User: The target is a bacterial DUF4440 domain-containing protein: MSTKHHTEKLNPDLDPGLLKAHKAYEAAINSNDTEQVMAMYDKDAEILQPDGPIVTGLDNIRQWVADYFGAYHTHWTKIPTKNFVFGDFGFDEGIDTAVDTPRDGGKPIHWDCKGILVYKRQENGEWRIFRDIWNNTTPPKEGD

The starting binder is an antibody Fv, with heavy (HC) and light (LC) chains: VH: EVQLQQSGPELVKPGASVKISCKASGYISKFEISNWMKQSPEKSLEWIGEIHLLFRRRTDNQKFKAKATLTVDKSSSTAYMQLKSLTSEDSAVYYCARGSPRYWGQGTSVTVSS VL: DIVLTQSPASLAVSLGQRATISCRASESLIEEGLTLLQWYQQKPGQPPKVLIYAASKLASGVPARFSGSGSGTDFSLNIHPVEEDDIAMYFCQQLESDDWTFGGGTKLEIK

The two are predicted to dock like this:
Amino acid sequence: MSTKHHTEKLNPDLDPGLLKAHKAYEAAINSNDTEQVMAMYDKDAEILQPDGPIVTGLDNIRQWVADYFGAYHTHWTKIPTKNFVFGDFGFDEGIDTAVDTPRDGGKPIHWDCKGILVYKRQENGEWRIFRDIWNNTTPPKEGD
Amino acid sequence: EVQLQQSGPELVKPGASVKISCKASGYISKFEISNWMKQSPEKSLEWIGEIHLLFRRRTDNQKFKAKATLTVDKSSSTAYMQLKSLTSEDSAVYYCARGSPRYWGQGTSVTVSS
Amino acid sequence: DIVLTQSPASLAVSLGQRATISCRASESLIEEGLTLLQWYQQKPGQPPKVLIYAASKLASGVPARFSGSGSGTDFSLNIHPVEEDDIAMYFCQQLESDDWTFGGGTKLEIK
């Protein structure tokens, strides 16, 4: 039985398939349309949000996404920095900025994040999101 | 139809601390912001700061940064504001609000007297 | 801090007429295409209630006789026609800077 390590290095150029999926996810989020975002997920996807519980199951993810778009009109800029493919999984490290504009007034909320998208290759060759994890790049403001 | 319930009035001595709670009845999106305001006896309004209910990111008015601490209890989505080192200038009605801001609590009167 | 100057400090208006309340900001309130100014009504013994956001957008449940206008640094709240229910204090608020500020308020009375 082989215990081979996966030593495949990230190509200096980002993988085109993962780039396509990355851009599709960014466009889906920026549509502010729950069903466009839901089309990007693998059936076993999870959202690993900062400071909250993991969101498991497509019905729960749909509700999470719908609640988010219900509260805000959002615009995300998602910049892939490194990616690589390992078998049927793609790893897509990136930095993100976002502006969440409240729908009923108030100041836009700015986010500065980093994270990893894990994609799972589907039988038709498409990449869908299997895990989405992120956290803040900017340290929390000091309080008392 | 969301209602915010704040803790009751506080009568305290100078130098004390108080902690005001703010809890929603009914559904509040976990993506909402908890805001806090001070209204002095002459009816001027001052924004104290905000805290995101889910991600707990704070934005504080610099004037109140040393005076007020904002927190959220994850399990109940109850927001708190602690005021410390109270003086007579801190005597006011304090409001919490949710949304941006749309839903306001009933206010909590804080009276600091010797 | 951005200073908001409201005028007048008080006004008396006959029923059915127009009330106009001014708010002037010491700096532009535009951020990313939004004008970050809100108007509030506060009746005696009650918390403030948002009337207008983004300088001119009517908040949910607010009667159409309230309207907001202006951009940059000069803003107005209009009430027309004025009704008895409009007796209140009115405040503007800026949300452009990290240290949000309110105007000093304007008292509306019925003459």

Where do they meet?

Reply: The HC covers a helical patch around target Trp64, Asp67 and Tyr68, along with Pro50 and Trp111. The LC and CDR-H3 hold the target loop running from Arg103 to Pro108. Numbering is sequential along each chain, and residues without HC or LC belong to the target. Every structure and effect described here is computed rather than measured.

User: Does LC E96Y hurt or help binding?

Reply: Neither, by prediction, so the starting design remains the running best. LC Glu96 in CDR-L3 hydrogen-bonds to Lys107 through its backbone, while tyrosine only grazes that lysine. The bond appears dispensable.

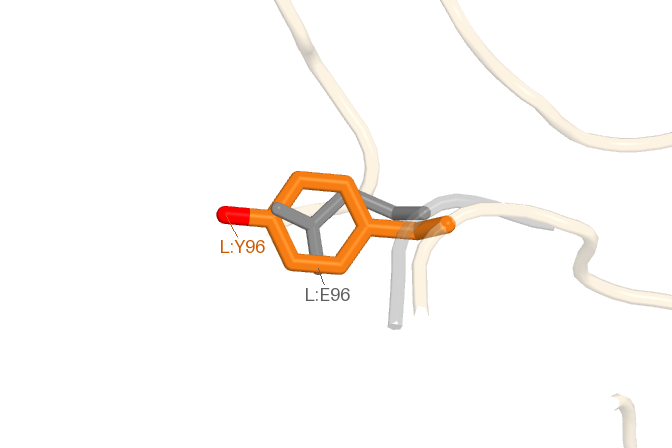
LC E96Y, with the old side chain gray and the new one orange; target residues, blue in these close-ups, are too distant to appear. Here and below, any dashes link polar atoms that lie close in one sampled model; a bond that most other predictions lack is treated as absent in the text.

User: What do HC R58A and LC L36F together mean for target engagement?

Reply: Much weaker predicted engagement. HC Arg58 in CDR-H2 only brushes Lys141, whereas LC Leu36 in CDR-L1 packs against Lys107 and Pro108. The variant cannot be placed reliably, so its contacts are unknown. A ring might crowd the loop, but this trial cannot separate the two changes.

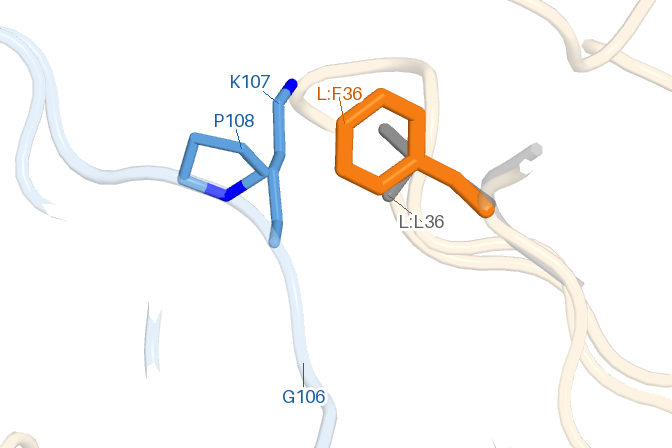
LC L36F, overlaid on the earlier pose, beside Gly106, Lys107 and Pro108.

User: Would LC Y53A make the binder worse or better?

Reply: Neither, in the prediction. Framework LC Tyr53 lies against Asp104 and Gly105, and alanine keeps only Gly105. LC Gln38 and LC Leu95 lose Gly106, but new hydrogen bonds from LC Lys57 to the Arg103 backbone and from the LC Leu95 backbone to Lys107 may compensate.

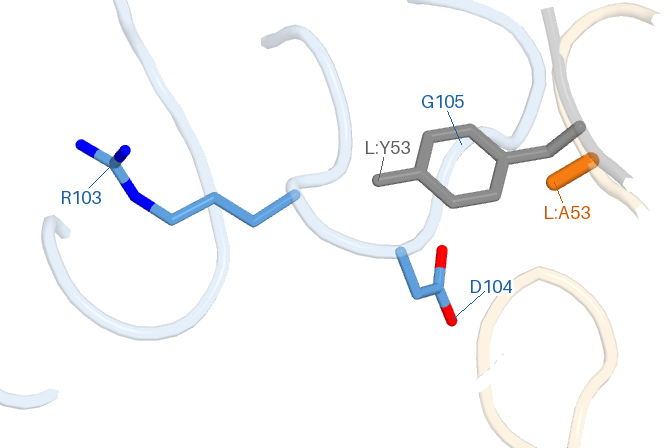
LC Y53A beside Arg103, Asp104 and Gly105.

User: Is HC R58K a gain or a loss?

Reply: A computed wash. Arginine skims Lys141, and lysine skims both Lys141 and Glu142, keeping the positive charge at the rim of the interface.

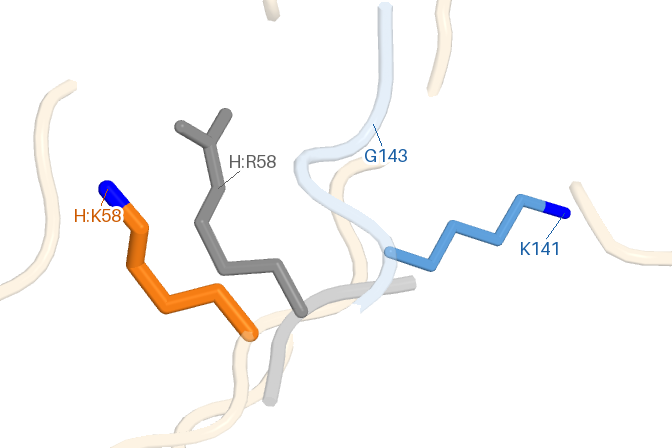
HC R58K near Lys141 and Gly143.

User: How do HC F55Y and LC D98S affect the favourability of binding?

Reply: It is predicted to stay about level. At HC 55 in CDR-H2, tyrosine retains phenylalanine's packing on Pro50 and Trp111 and adds Gln49. In CDR-L3, serine gives up the salt bridge from LC Asp98 to Lys107, and LC Gln38 loses its bond to Gly106. The changes could be individually harmless or could cancel.

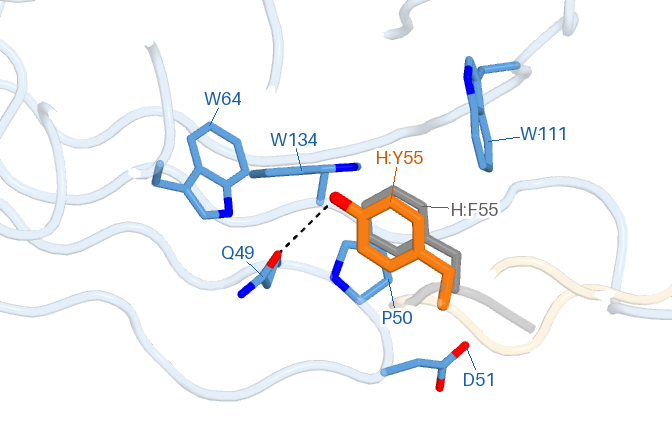
HC F55Y among Gln49, Pro50, Trp64 and Trp111.

User: Is the variant with HC F31L and HC R58N stronger than the running best?

Reply: No, it is predicted to be far weaker, with no dependable pose. HC Phe31 in CDR-H1 nestles among Trp64, Asp67, Tyr68 and Tyr72, and its backbone bonds to Tyr72. Leucine may fill that aromatic pocket poorly. However, the peripheral HC Arg58 loses its charge too, so the cause is unresolved.

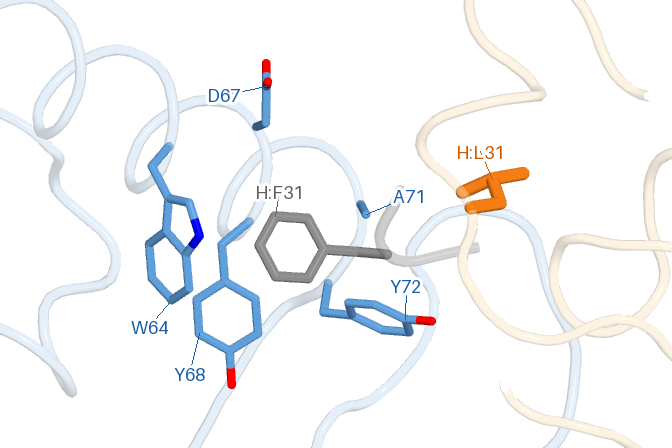
HC F31L, overlaid on the earlier pose, among Trp64, Asp67, Tyr68 and Tyr72.

User: Do HC R102K and LC E31Y hurt or help?

Reply: They help in the prediction, and both enter the running best. In CDR-L1, LC Tyr31 keeps glutamate's hydrogen bond to His110 and adds packing on Lys107 and Pro108. In CDR-H3, lysine only brushes Asp104, where HC Arg102 has a salt bridge. LC Glu32 gains a bond to His110 and HC Lys30 reaches Trp64, while HC Ile33, LC Leu36 and LC Leu95 each lose a packing contact. The ring's added surface is a plausible cause, but neither change is tested alone.

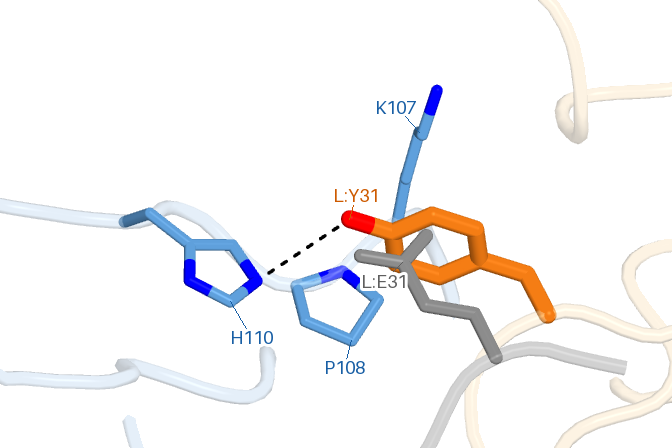
LC E31Y beside Lys107, Pro108 and His110.

User: What follows from HC L54I?

Reply: Probably no change in predicted engagement. HC Leu54 in CDR-H2 grazes Gln49 and Asp51, and the equally sized isoleucine also grazes Pro50. HC Ser100 loses its bond to the Gly105 backbone at no evident cost.

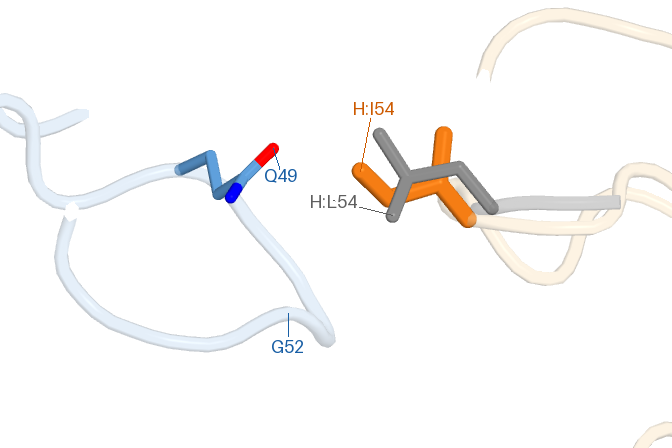
HC L54I near Gln49 and Gly52.

User: Would LC L36Y make things worse or better?

Reply: Far worse, by prediction. LC Leu36 packs against Lys107, and with tyrosine no trustworthy pose emerges. This single change suggests that the space beside the loop is too tight for a ring, which would also fit the earlier phenylalanine result.

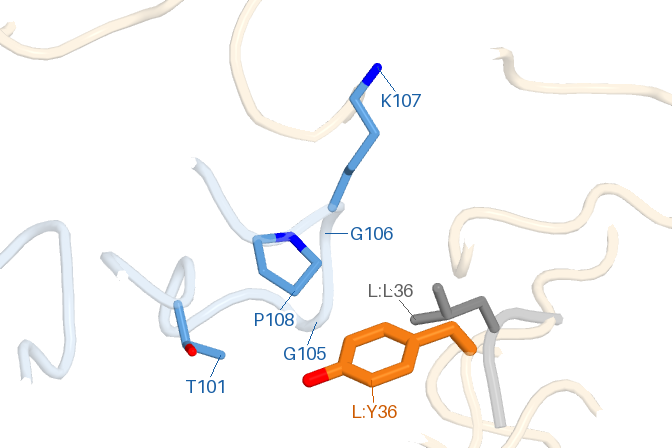
LC L36Y beside Thr101 and the loop from Gly105 to Pro108.

User: Is LC S97N a gain or a loss?

Reply: Seemingly neither, as modelled. Both small polar residues make only glancing contact with Lys107 from CDR-L3. Elsewhere, HC Ile33 regains Ile109 while HC Lys30 leaves Trp64.

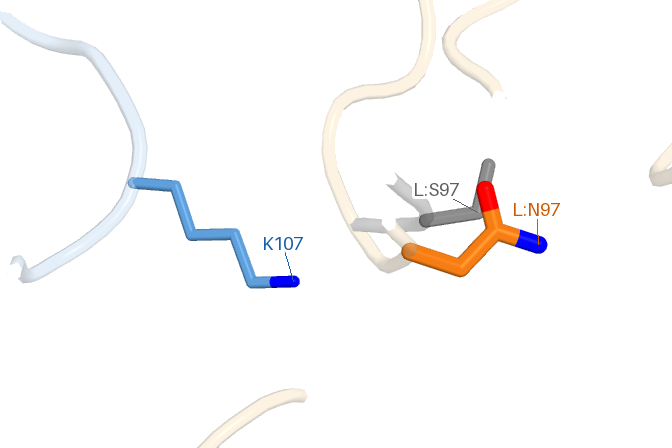
LC S97N near Lys107.

User: How does LC L29V affect the favourability of binding?

Reply: It is essentially unaffected in the prediction. Neither leucine nor valine at this CDR-L1 position makes lasting contact with the target. HC Ile33 again picks up Ile109, without evident benefit.

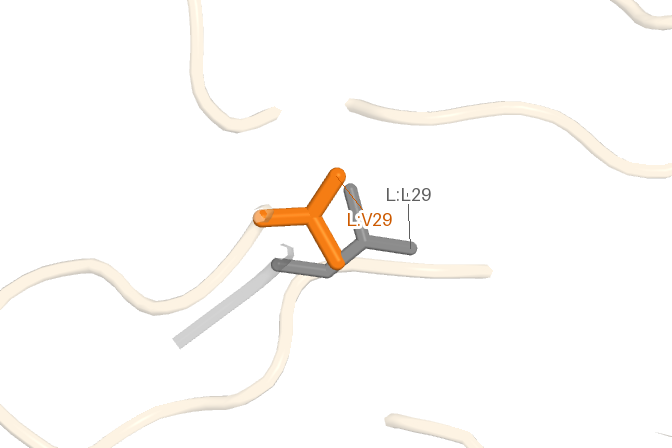
LC L29V, with no target residue close enough to show.

User: Do HC Y27R and HC T59K give a stronger binder than the running best?

Reply: No, the predicted strength is equivalent. In CDR-H1, arginine replaces tyrosine's hydrogen bond to Asp67 with a salt bridge. In CDR-H2, lysine loses threonine's faint contact with Lys141. HC Ser100 also shifts its bonding from Gly105 to Asp104. An exposed charge pair may offer little over the hydrogen bond it replaces.

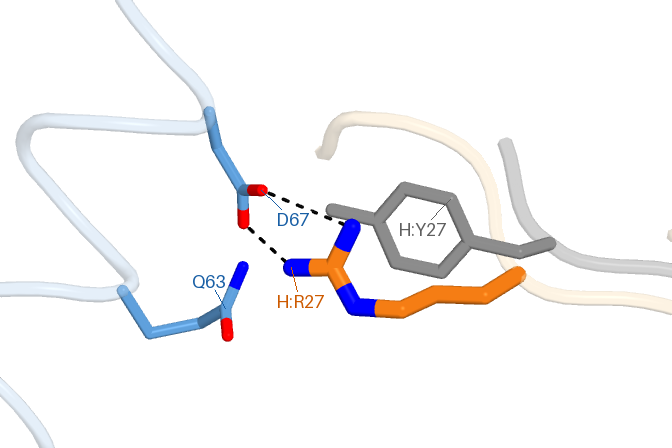
HC Y27R beside Gln63 and Asp67.

User: Does LC Y53R hurt or help?

Reply: It is predicted to hurt. Tyrosine packs on Asp104 and Gly105, while arginine packs only on Asp104 and bonds to its backbone. HC Ser100 shifts as in the preceding trial. Since alanine is tolerated here, losing the ring is an unlikely explanation. A long, positive side chain may sit badly near Arg103.

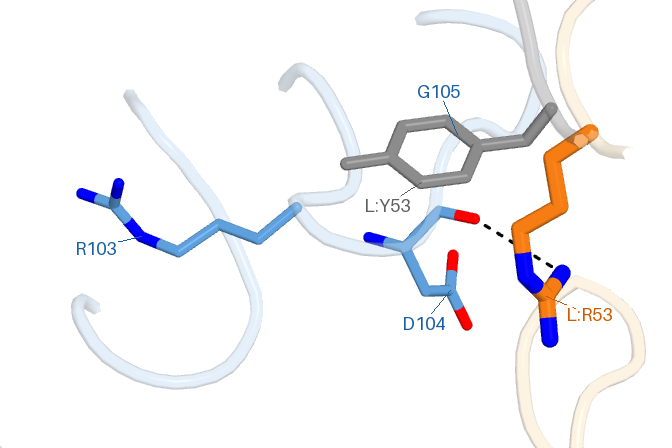
LC Y53R beside Arg103, Asp104 and Gly105.

User: What is the consequence of HC S29N?

Reply: Much stronger predicted engagement, and the change joins the running best. HC Ser29 in CDR-H1 hydrogen-bonds to the Asp67 backbone. Asparagine keeps that bond and also packs against Asp67, while HC Lys30 loses Trp64. The larger amide may fit the helix more snugly, though so modest a contact difference hardly explains the size of the gain.

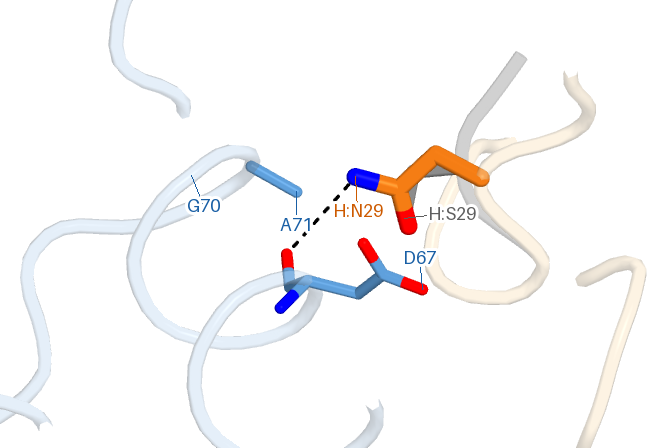
HC S29N beside Asp67, Gly70 and Ala71.

User: Would HC L54F be worse or better?

Reply: Worse, in the prediction. HC Leu54 now packs on Gln49, and phenylalanine adds Trp64. HC Lys30 gains Trp64 and HC Arg56 gains Asp51, but HC Phe55 comes off Pro50. As isoleucine is tolerated, the bulkier ring may be displacing its neighbour from a more useful contact.

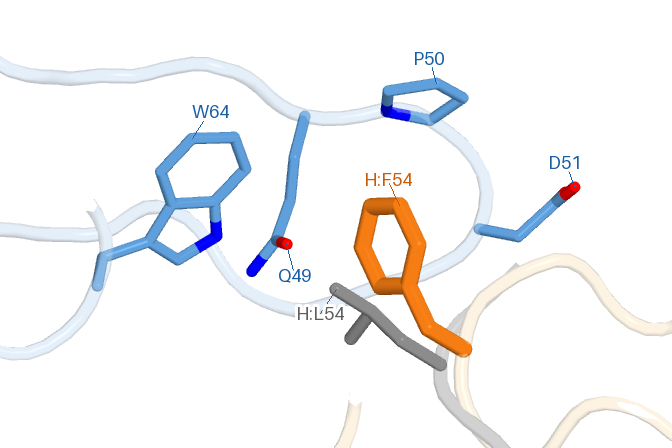
HC L54F among Gln49, Pro50, Asp51 and Trp64.

User: Is HC G99T a gain or a loss?

Reply: A predicted wash. This CDR-H3 position has no persistent target contact as glycine or threonine, so it seems to have room for a small side chain but little use for one.

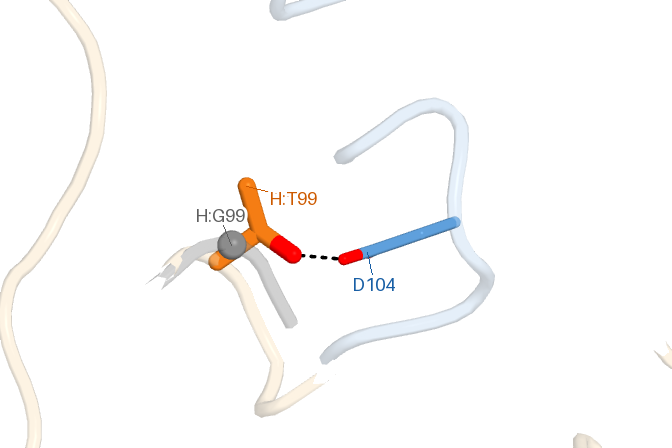
HC G99T near Asp104.

User: What does LC W100Q do to the favourability of binding?

Reply: It goes up in the prediction, and the change is kept. Neither tryptophan nor glutamine at this CDR-L3 position steadily touches the target. Yet HC Arg56 gains a hydrogen bond to the Asp51 backbone, and LC Gln38 gains one to the Gly106 backbone. The effect looks indirect, perhaps because removing the bulky ring lets the binding loops settle differently.

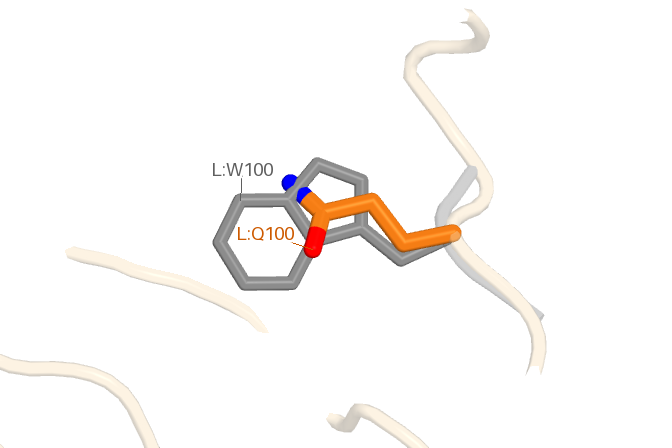
LC W100Q, with no target residue close enough to show.

User: Which design is best overall?

Reply: The one carrying HC S29N, HC R102K, LC E31Y and LC W100Q. It has a confidently modelled interface and is predicted to bind far better than the starting design: VH: EVQLQQSGPELVKPGASVKISCKASGYINKFEISNWMKQSPEKSLEWIGEIHLLFRRRTDNQKFKAKATLTVDKSSSTAYMQLKSLTSEDSAVYYCARGSPKYWGQGTSVTVSS VL: DIVLTQSPASLAVSLGQRATISCRASESLIYEGLTLLQWYQQKPGQPPKVLIYAASKLASGVPARFSGSGSGTDFSLNIHPVEEDDIAMYFCQQLESDDQTFGGGTKLEIK

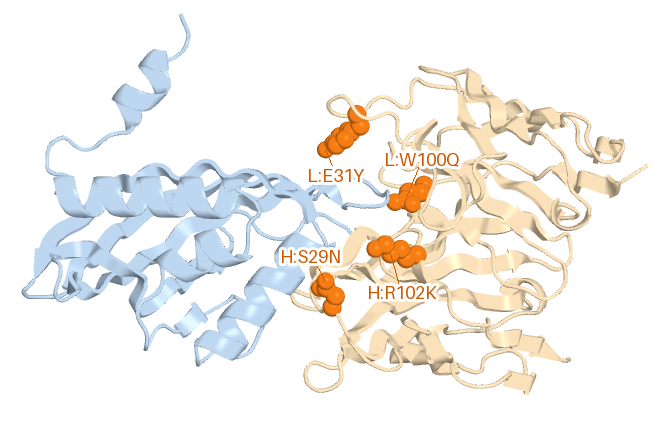
The final complex, with the target pale blue, the binder pale orange and the changed side chains as orange spheres.

User: What does this target want from a binder?

Reply: On the helical patch, the predictions favor asparagine at HC 29 against Asp67, with a hydrogen-bond donor at HC 27. They support keeping HC Phe31 in the aromatic pocket, although its replacement is tested only in a pair. Beside Pro50 and Trp111, they favor an aromatic residue at HC 55 next to an aliphatic one at HC 54.

Along the loop, they favor leucine at LC 36 against Lys107. They also favor tyrosine at LC 31, spanning Lys107, Pro108 and His110, paired with lysine at HC 102, which forms a salt bridge with Asp104 in the final model. Away from direct contact, glutamine is preferred to tryptophan at LC 100.

The changes to avoid are a ring at LC 36, phenylalanine at HC 54 and arginine at LC 53. Caution also applies at HC 58, since both variants that remove its positive charge fare badly, though each carries a second change. Extra contacts alone do not ensure better predicted binding, and the side chains favored here seem to add packing while preserving existing hydrogen bonds and leaving their neighbours room.